Designing an antibody Fv against a ribosomal protein acetyltransferase

A surface that mixes hydrophobic side chains, tyrosines and charges of both signs poses a chemical problem: a binder must cover the nonpolar parts while compensating any polar group that it takes away from water. Such was the site on this target, the [ribosomal protein bS18]-alanine N-acetyltransferase from the Terrabacteria group. All structures and binding effects were computed, not measured.

Target sequence: MAIEESEFTSDAWSRTMMREEIRSRHTRYLVAEDAGELVGYAGLLCPPGAHEGDVQTIAVVASARRAGLGRRLLRALVATAAERGAREVFLEVRADNPAAQSLYRSEGFEEIGVRPAYYQPDNVDALVMRAPITAPRQESS

Starting Fv: VH: EVQLQQSGAELVKPGASVKLSCTASGFTFPIIYIHWVKQRPEKGLEWIGRIFYFLDEIKYDPKFQDKATITADTSSNTAYLQLSSLTSEDTAVYYCAGSFFGPLRYWGQGTTLTVSS VL: DIQMTQSPASLSASVGETVTITCRASGNIHKKVAWYQQKQGKSPQLLVYNANLLEDGVPSRFSGSGSGTQYSLKINSLQPEDFGSYYCQHNLGWLRTFGGGTKLEIK

The two are predicted to dock like this:
Amino acid sequence: MAIEESEFTSDAWSRTMMREEIRSRHTRYLVAEDAGELVGYAGLLCPPGAHEGDVQTIAVVASARRAGLGRRLLRALVATAAERGAREVFLEVRADNPAAQSLYRSEGFEEIGVRPAYYQPDNVDALVMRAPITAPRQESS
Amino acid sequence: EVQLQQSGAELVKPGASVKLSCTASGFTFPIIYIHWVKQRPEKGLEWIGRIFYFLDEIKYDPKFQDKATITADTSSNTAYLQLSSLTSEDTAVYYCAGSFFGPLRYWGQGTTLTVSS
Amino acid sequence: DIQMTQSPASLSASVGETVTITCRASGNIHKKVAWYQQKQGKSPQLLVYNANLLEDGVPSRFSGSGSGTQYSLKINSLQPEDFGSYYCQHNLGWLRTFGGGTKLEIK
Repeated sequence: MAIEESEFTSDAWSRTMMREEIRSRHTRYLVAEDAGELVGYAGLLCPPGAHEGDVQTIAVVASARRAGLGRRLLRALVATAAERGAREVFLEVRADNPAAQSLYRSEGFEEIGVRPAYYQPDNVDALVMRAPITAPRQESS
Repeated sequence: EVQLQQSGAELVKPGASVKLSCTASGFTFPIIYIHWVKQRPEKGLEWIGRIFYFLDEIKYDPKFQDKATITADTSSNTAYLQLSSLTSEDTAVYYCAGSFFGPLRYWGQGTTLTVSS
Repeated sequence: DIQMTQSPASLSASVGETVTITCRASGNIHKKVAWYQQKQGKSPQLLVYNANLLEDGVPSRFSGSGSGTQYSLKINSLQPEDFGSYYCQHNLGWLRTFGGGTKLEIK
């Protein structure tokens, strides 16, 4: 998983350029565009019936870091997981990426484990982080 | 409907170079990884490397670092694999494959390269 | 680098049988493994990813399982169209490594 931040001002994730058949079943992919220029991308794995969602990636161009796009994309993925019935969301983040870790902590994620040398070939550990989904939403319709 | 279209078969002499192409459609190009995979006759699949256009990131399997050069032209949604100093060991089918995160979900039709004197 | 050891290298079975192909990683790959089918003269096609998730459009007679370093692909009630080659691949991080492949022949 890679996260870089760059300049942006977008109505970002409303774009639907990339709709894979598998995303409607197990996944959700979001793009963020500002004036037609791609500035961000995010992915969620949340199979039907799963208790948990798994944030696959959040990537933002470096010039857009000050607009909080990474946080907005993360929140959209968590909302999708909630809509599919998940009770919690997990992710892995590089141990050498404190900016991403800080974002996740500010959004209610907490470290629950470490996967040694998870990122290959540079042998960087992954921190496993988790956030509960505690929305008071109606699940019936 | 992601599609990867590869260039046609090549017959080249030992010592030459060749540049194979893979044109992508059906998606926002900068956010897809394009991978190159080699398959020799009677051999399995070998991953050569990938390019991620969105971050201009290129990665290689170390054993191909001196053989292969991966490039891309984002204006034409085309990735390239250049193979140098060709030998008979380079005779293979070369696939491009696309991923967003994780598995190689989309595959080109393959390009047959024959290196023969 | 994590190596993938796939077995068996070849396998013959009859229509209707159940077969299992295995793949061992030299280190923990945390279910970051995919399985591909390649029919003669065709490109590989994704069957299973993340160890046990079936790609859309793949028949339910295919299933994947495993964790840690040991993973399997199971084909129940083998059909004539299932013959071909099968490959596992880890996708832990950016590097990819394929297993050696299994050639499945129908008796």

Binder residues are marked HC (heavy chain) or LC (light chain), and unmarked residues belong to the target. Numbering is sequential along each chain. Each variant was built on and compared with the reference, meaning the best design so far, initially the starting Fv.

1. LC p.Asn50Trp enlarged a CDR-L2 residue that only grazed Leu45. The edit was predicted to be tolerated, without benefit, and was not kept. The indole lay against Leu45 and Asp54, so added contact alone was apparently not enough.

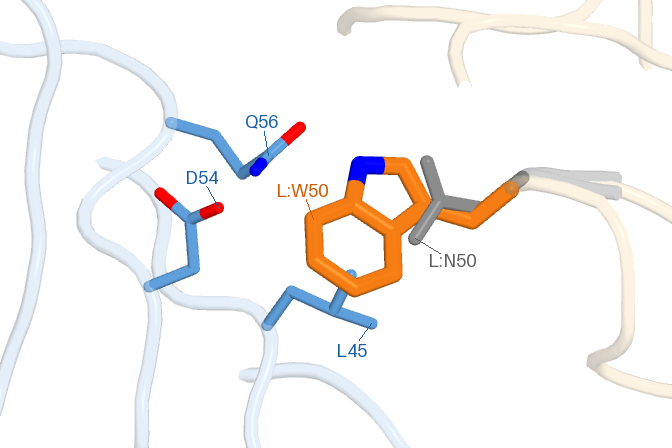
LC p.Asn50Trp near Leu45, Asp54 and Gln56, with the old side chain gray, the new one orange and target residues blue. Throughout, dashed lines are the polar contacts of just the one model drawn; only those that persist from model to model count as bonds in the text.

2. LC p.His30Leu replaced a CDR-L1 imidazole resting against Arg115 and Tyr118. A weaker binder was expected, and the reference stood. Leucine touched the same residues, and LC Lys32 gained a salt bridge with Asp54. A flat, polar ring may have suited these neighbours better than an aliphatic branch.

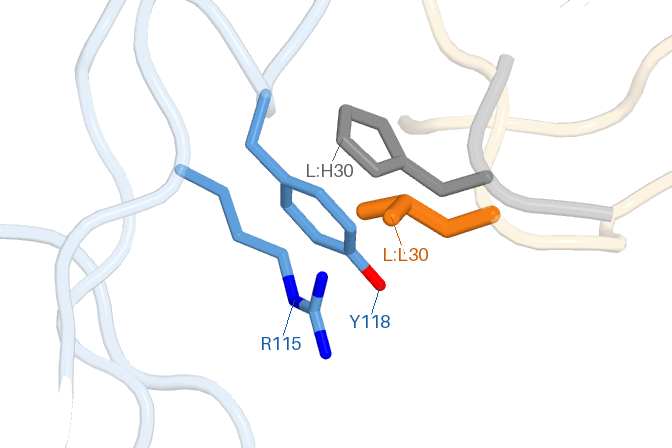
LC p.His30Leu beside Arg115 and Tyr118.

3. HC p.Phe52Gln changed a CDR-H2 residue that had no lasting contact with the target. It was predicted to be strongly advantageous, and the variant became the reference. Glutamine formed a hydrogen bond to Tyr41, probably supplying a polar partner that a phenyl ring could not.

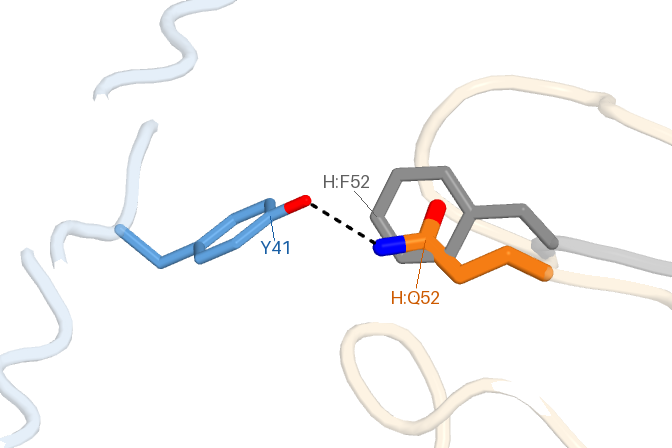
HC p.Phe52Gln beside Tyr41.

4. HC p.Phe100Leu + LC p.Leu92Tyr + LC p.Trp94Tyr altered both CDR3 loops. HC Phe100 had touched Ile22 and Tyr29, and LC Leu92 had touched Tyr118 and Gln120. LC Trp94 had met Pro121 and bonded to Gln120, backbone to backbone. Expected to be a stronger binder, this variant became the reference. HC Leu100 retained Tyr29, LC Tyr92 lay against Arg115 and Tyr118, and LC Tyr94 met Tyr119 and hydrogen-bonded to Arg94. Salt bridges also appeared from HC Lys59 to Asp122 and from LC Lys32 to Glu92. Tyrosine plausibly suited this aromatic, charged patch, but no single edit could be credited.

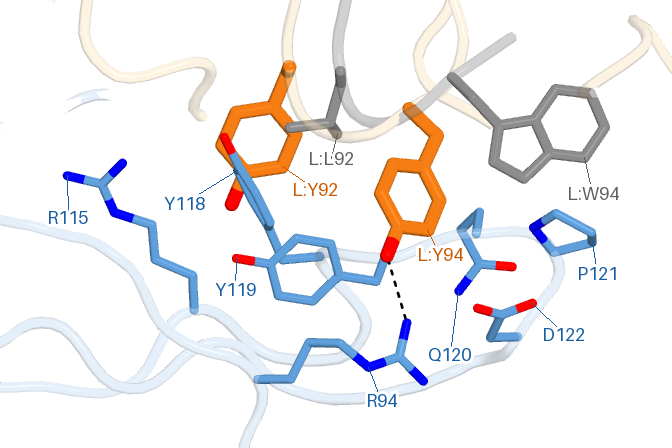
LC p.Leu92Tyr + LC p.Trp94Tyr among Arg94, Arg115 and Tyr118 through Asp122.

5. HC p.Leu55Glu put an acid in CDR-H2 where leucine had brushed Tyr41 and Ala59. The predicted effect was neutral, leaving the reference unchanged. Glutamate hydrogen-bonded to Tyr41 and contacted Ala59, gains perhaps offset by the cost of removing water from its charge.

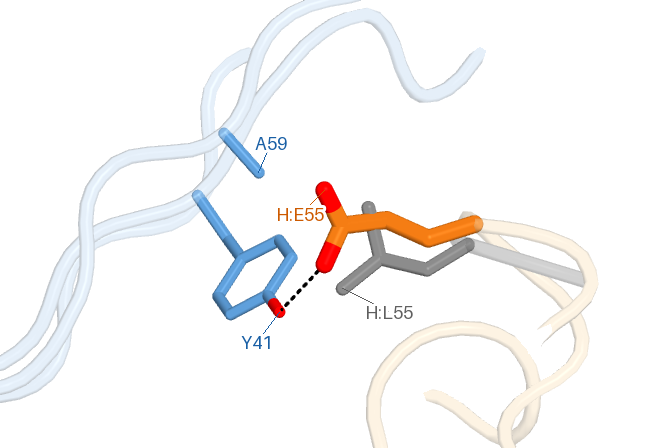
HC p.Leu55Glu beside Tyr41 and Ala59.

6. HC p.Thr28His + HC p.Gln52Met + HC p.Phe54Ile spanned CDR-H1 and CDR-H2. The threonine had hydrogen-bonded to Arg19 and Glu21, and the glutamine to Tyr41. The phenylalanine had nestled against Leu38 through Tyr41 and Ala59 through Val61. The combination was predicted to be damaging and was dropped. Histidine and methionine touched Glu21 and Tyr41, respectively, without hydrogen bonds, and isoleucine reached only Leu38 and Val61. Lost bonds, poorer filling or both could have been responsible.

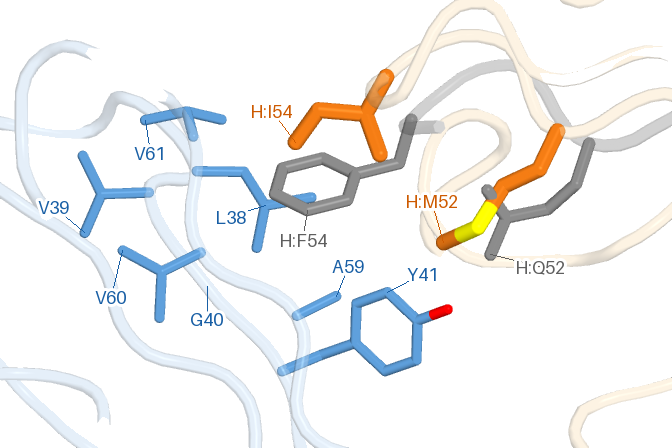
HC p.Gln52Met + HC p.Phe54Ile with Leu38 through Tyr41 and Ala59 through Val61.

7. HC p.Thr28Ile, alone, replaced the threonine bonded to Arg19 and Glu21. Binding was expected to be about the same, so the reference stayed. Isoleucine rested against Glu21 and Val31, while HC Pro30 lost Leu38. The hydrogen bonds seemed either minor or replaceable by nonpolar contact.

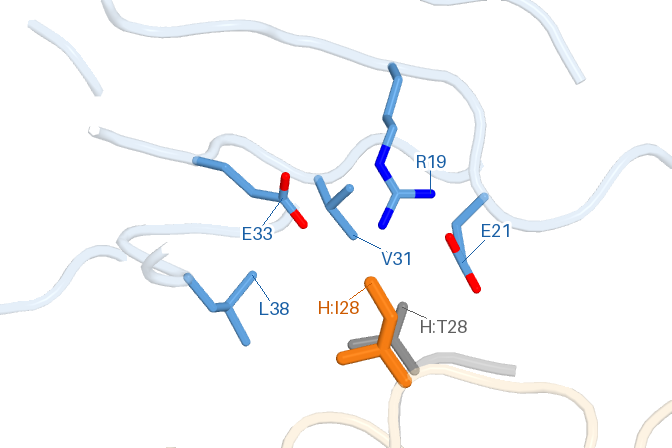
HC p.Thr28Ile near Arg19, Glu21, Val31 and Leu38.

8. HC p.Phe54Tyr + HC p.Leu100Glu + LC p.Leu95Arg added a hydroxyl to the ring lying between Leu38 and Val61, and put charges where the leucines had touched Tyr29 and Gln120, respectively. A much weaker binder was expected, and the edits were discarded. The tyrosine kept only Leu38 and the arginine found no stable partner, although the glutamate retained Tyr29 and paired with Arg23. HC Ile31 also lost Leu38. The hydroxyl may have fitted poorly in a snug hydrophobic site, but its effect was not isolated.

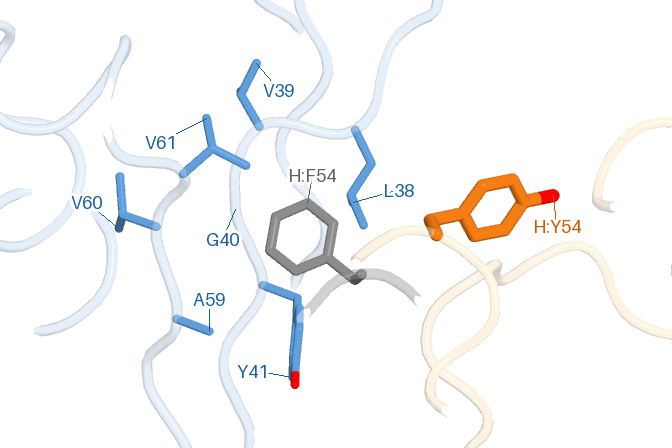
HC p.Phe54Tyr with Leu38 through Tyr41 and Ala59 through Val61.

9. HC p.Lys59His + HC p.Leu100Met + LC p.Tyr49Thr replaced the lysine paired with Asp122, the leucine on Tyr29 and a framework tyrosine hydrogen-bonded to His26. The set was predicted to be tolerated but did not displace the reference. Histidine merely skimmed Gln120 and Pro121, methionine held Tyr29, and threonine made no persistent contact. The lost polar interactions probably contributed little net benefit.

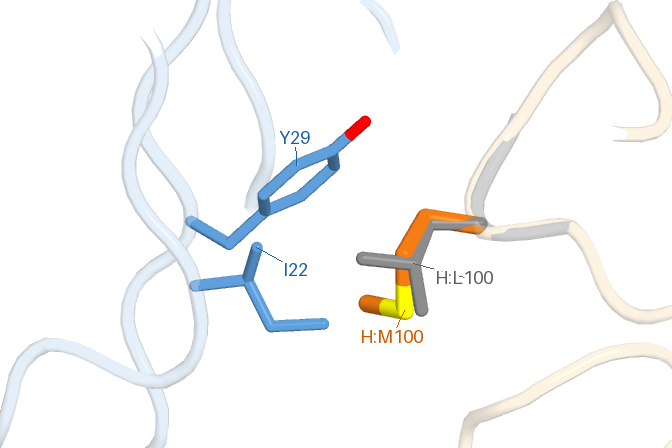
HC p.Leu100Met near Ile22 and Tyr29.

10. HC p.Ile31Ser + HC p.Phe54Thr + LC p.Leu95Pro changed the CDR-H1 isoleucine on Leu38 and Tyr41, the phenylalanine sharing that patch, and the leucine on Gln120. Predicted to be severely damaging, the set was rejected. The complex could not be modelled reliably, so new contacts were unknown. Lost hydrophobic bulk was a plausible cause, though proline might also have distorted CDR-L3.

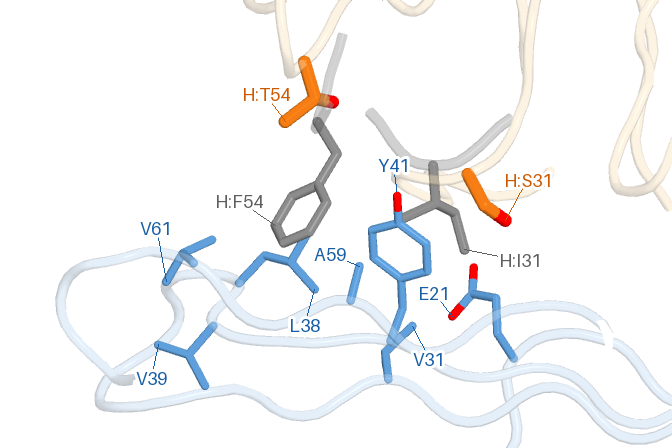
HC p.Ile31Ser + HC p.Phe54Thr with Leu38, Val39, Tyr41, Ala59 and Val61.

11. HC p.Ile31Asn + HC p.Phe54Tyr + LC p.Tyr94Phe altered the same pair on Leu38 and Tyr41, along with the tyrosine bonded to Arg94. This variant was expected to be a far weaker binder, and the reference remained. No trustworthy binding arrangement emerged. Added polarity at the hydrophobic patch may have been costly, but could not be separated from loss of the LC Tyr94 hydroxyl.

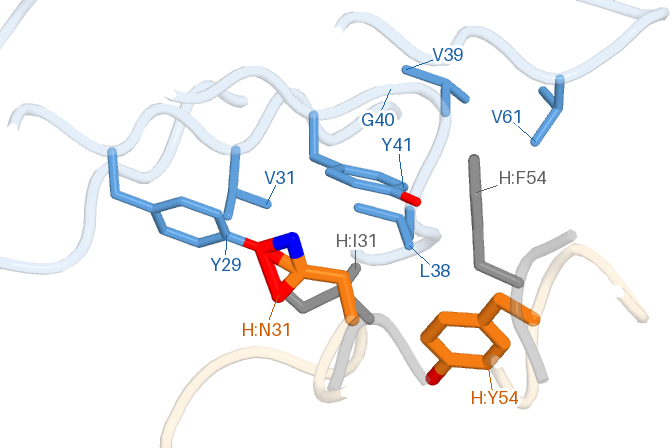
HC p.Ile31Asn + HC p.Phe54Tyr with Leu38 through Tyr41 and Val61.

12. HC p.Phe27Tyr + HC p.Leu55Met + LC p.Lys32Arg were conservative swaps. The phenylalanine had touched Ile22, the leucine had grazed Tyr41 and Ala59, and the lysine had paired with Glu92 beside Tyr118 and Arg115. Together they were predicted to be damaging and were not kept. Tyrosine added Glu21, methionine met Ala59, and arginine bridged Asp54 and Glu92, still near Arg115 but without the Tyr118 contact. HC Lys59 approached the like charge of Arg94. These mixed changes did not clearly explain the result.

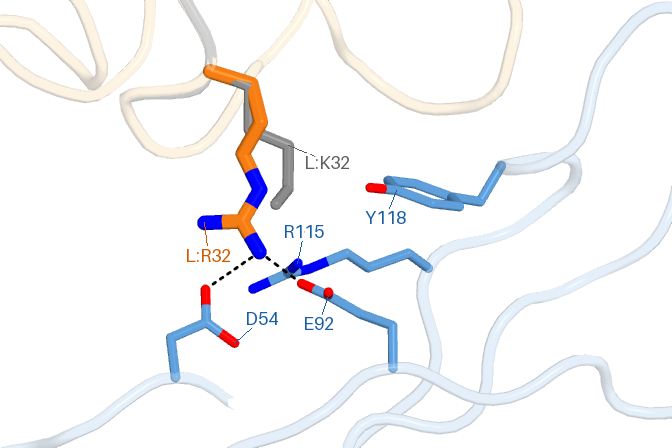
LC p.Lys32Arg among Asp54, Glu92, Arg115 and Tyr118.

13. LC p.Asn91Tyr enlarged a CDR-L3 residue with no regular target partner. Little change in binding was predicted, and the reference held. The ring scarcely reached Tyr118, which probably added little, while HC Phe101 lost contact with Gly43 and Thr57.

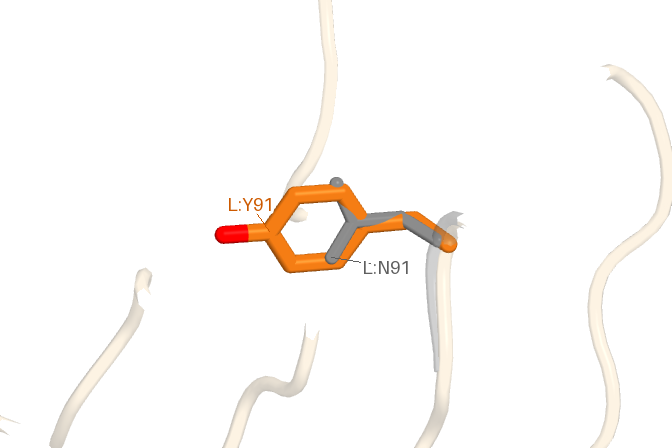
LC p.Asn91Tyr, with no target residue close enough to be drawn.

14. HC p.Gly102Leu added a side chain at a CDR-H3 position lacking sustained target contact. The edit was predicted to be tolerated, no more, and was left behind. Leucine met Gln56, a polar partner that perhaps offered little hydrophobic reward.

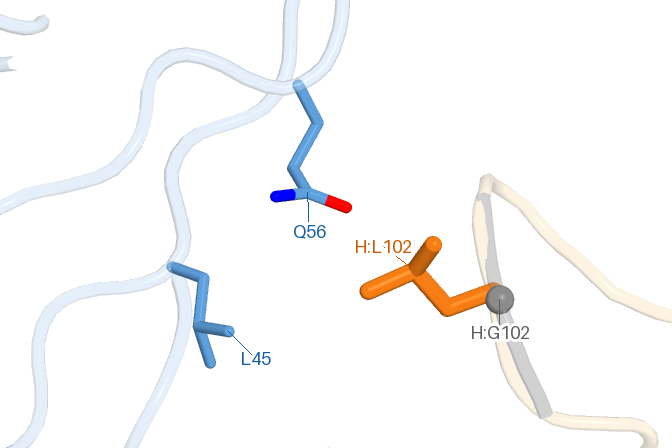
HC p.Gly102Leu near Leu45 and Gln56.

15. HC p.Arg105Ile + LC p.Lys32His + LC p.Tyr94Asp replaced an arginine that brushed Tyr29, the lysine paired with Glu92 and the tyrosine bonded to Arg94. A comparable binder was expected, so the reference was retained. Isoleucine met Arg23, histidine made only glancing contacts, and aspartate touched Tyr119 and hydrogen-bonded to the backbone at Tyr118 and Gln120. LC Glu55 paired with Arg23, while HC Lys59 traded Asp122 for the Gln120 backbone. The new polar network apparently compensated for the old.

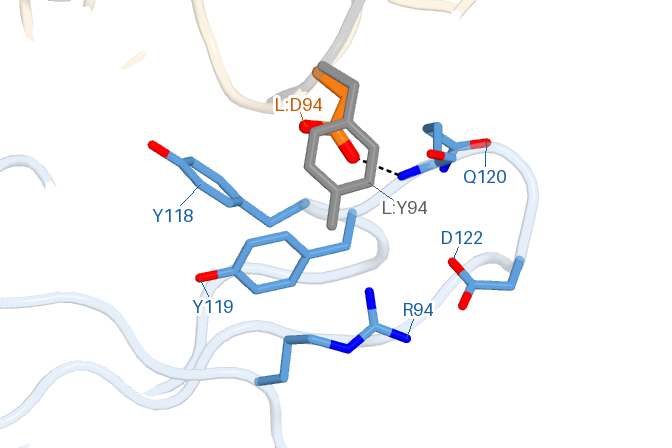
LC p.Tyr94Asp among Arg94, Tyr118, Tyr119, Gln120 and Asp122.

16. LC p.Leu54Phe changed a CDR-L2 residue in marginal contact with His26. It was predicted to be neutral and was not adopted. The ring likewise only skimmed His26, and HC Phe101 lost Thr57. The position seemed too peripheral for extra bulk to help.

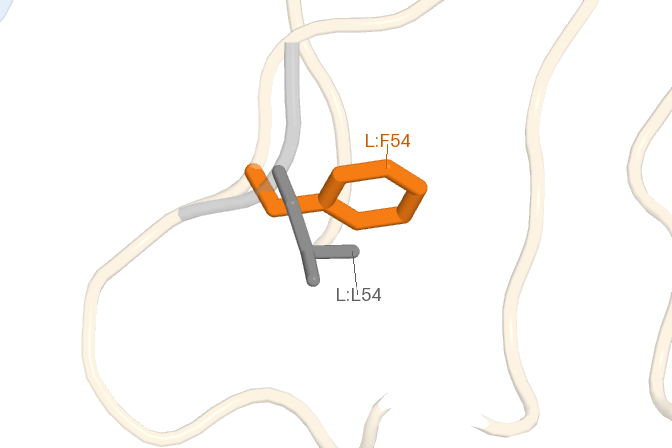
LC p.Leu54Phe, with no target residue near enough to be shown.

The best design overall was variant 4, carrying HC p.Phe52Gln + HC p.Phe100Leu + LC p.Leu92Tyr + LC p.Trp94Tyr. It was expected to be a far stronger binder than the starting Fv, and its interface was modelled with confidence.

Final Fv: VH: EVQLQQSGAELVKPGASVKLSCTASGFTFPIIYIHWVKQRPEKGLEWIGRIQYFLDEIKYDPKFQDKATITADTSSNTAYLQLSSLTSEDTAVYYCAGSLFGPLRYWGQGTTLTVSS VL: DIQMTQSPASLSASVGETVTITCRASGNIHKKVAWYQQKQGKSPQLLVYNANLLEDGVPSRFSGSGSGTQYSLKINSLQPEDFGSYYCQHNYGYLRTFGGGTKLEIK

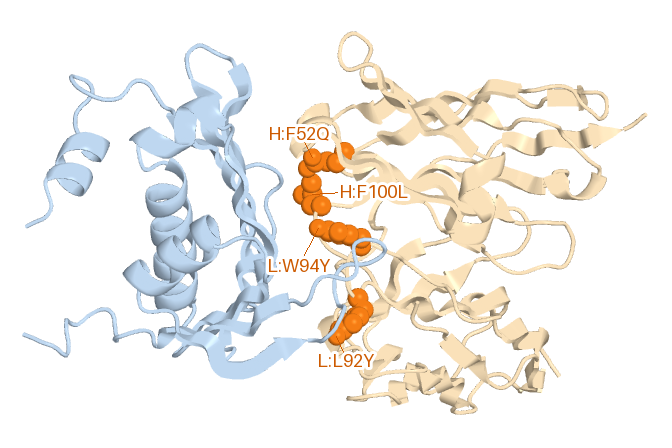
The final complex, with the target pale blue, the binder pale orange and side chains that differ from the start as orange spheres.

The predictions favored glutamine at HC 52 as a hydrogen-bond partner for Tyr41, the only edit that was advantageous when made alone. They also favored hydrophobic cover around Leu38, Tyr41 and Val61 by HC Phe54 and HC Ile31. Every variant that replaced either was predicted to bind more weakly, though always alongside other edits. At Tyr29, HC Phe101 was never varied, while HC 100 accepted leucine or methionine.

Around Arg94, Arg115, Tyr118 and Tyr119, the predictions favored polar rings: histidine at LC 30 and, as part of a combination, tyrosines at LC 92 and LC 94, although aspartate also served at the latter. They argued against leucine at LC 30, against smaller or more polar residues at HC 31 and HC 54, and against assuming that an extra salt bridge or peripheral bulk would strengthen binding.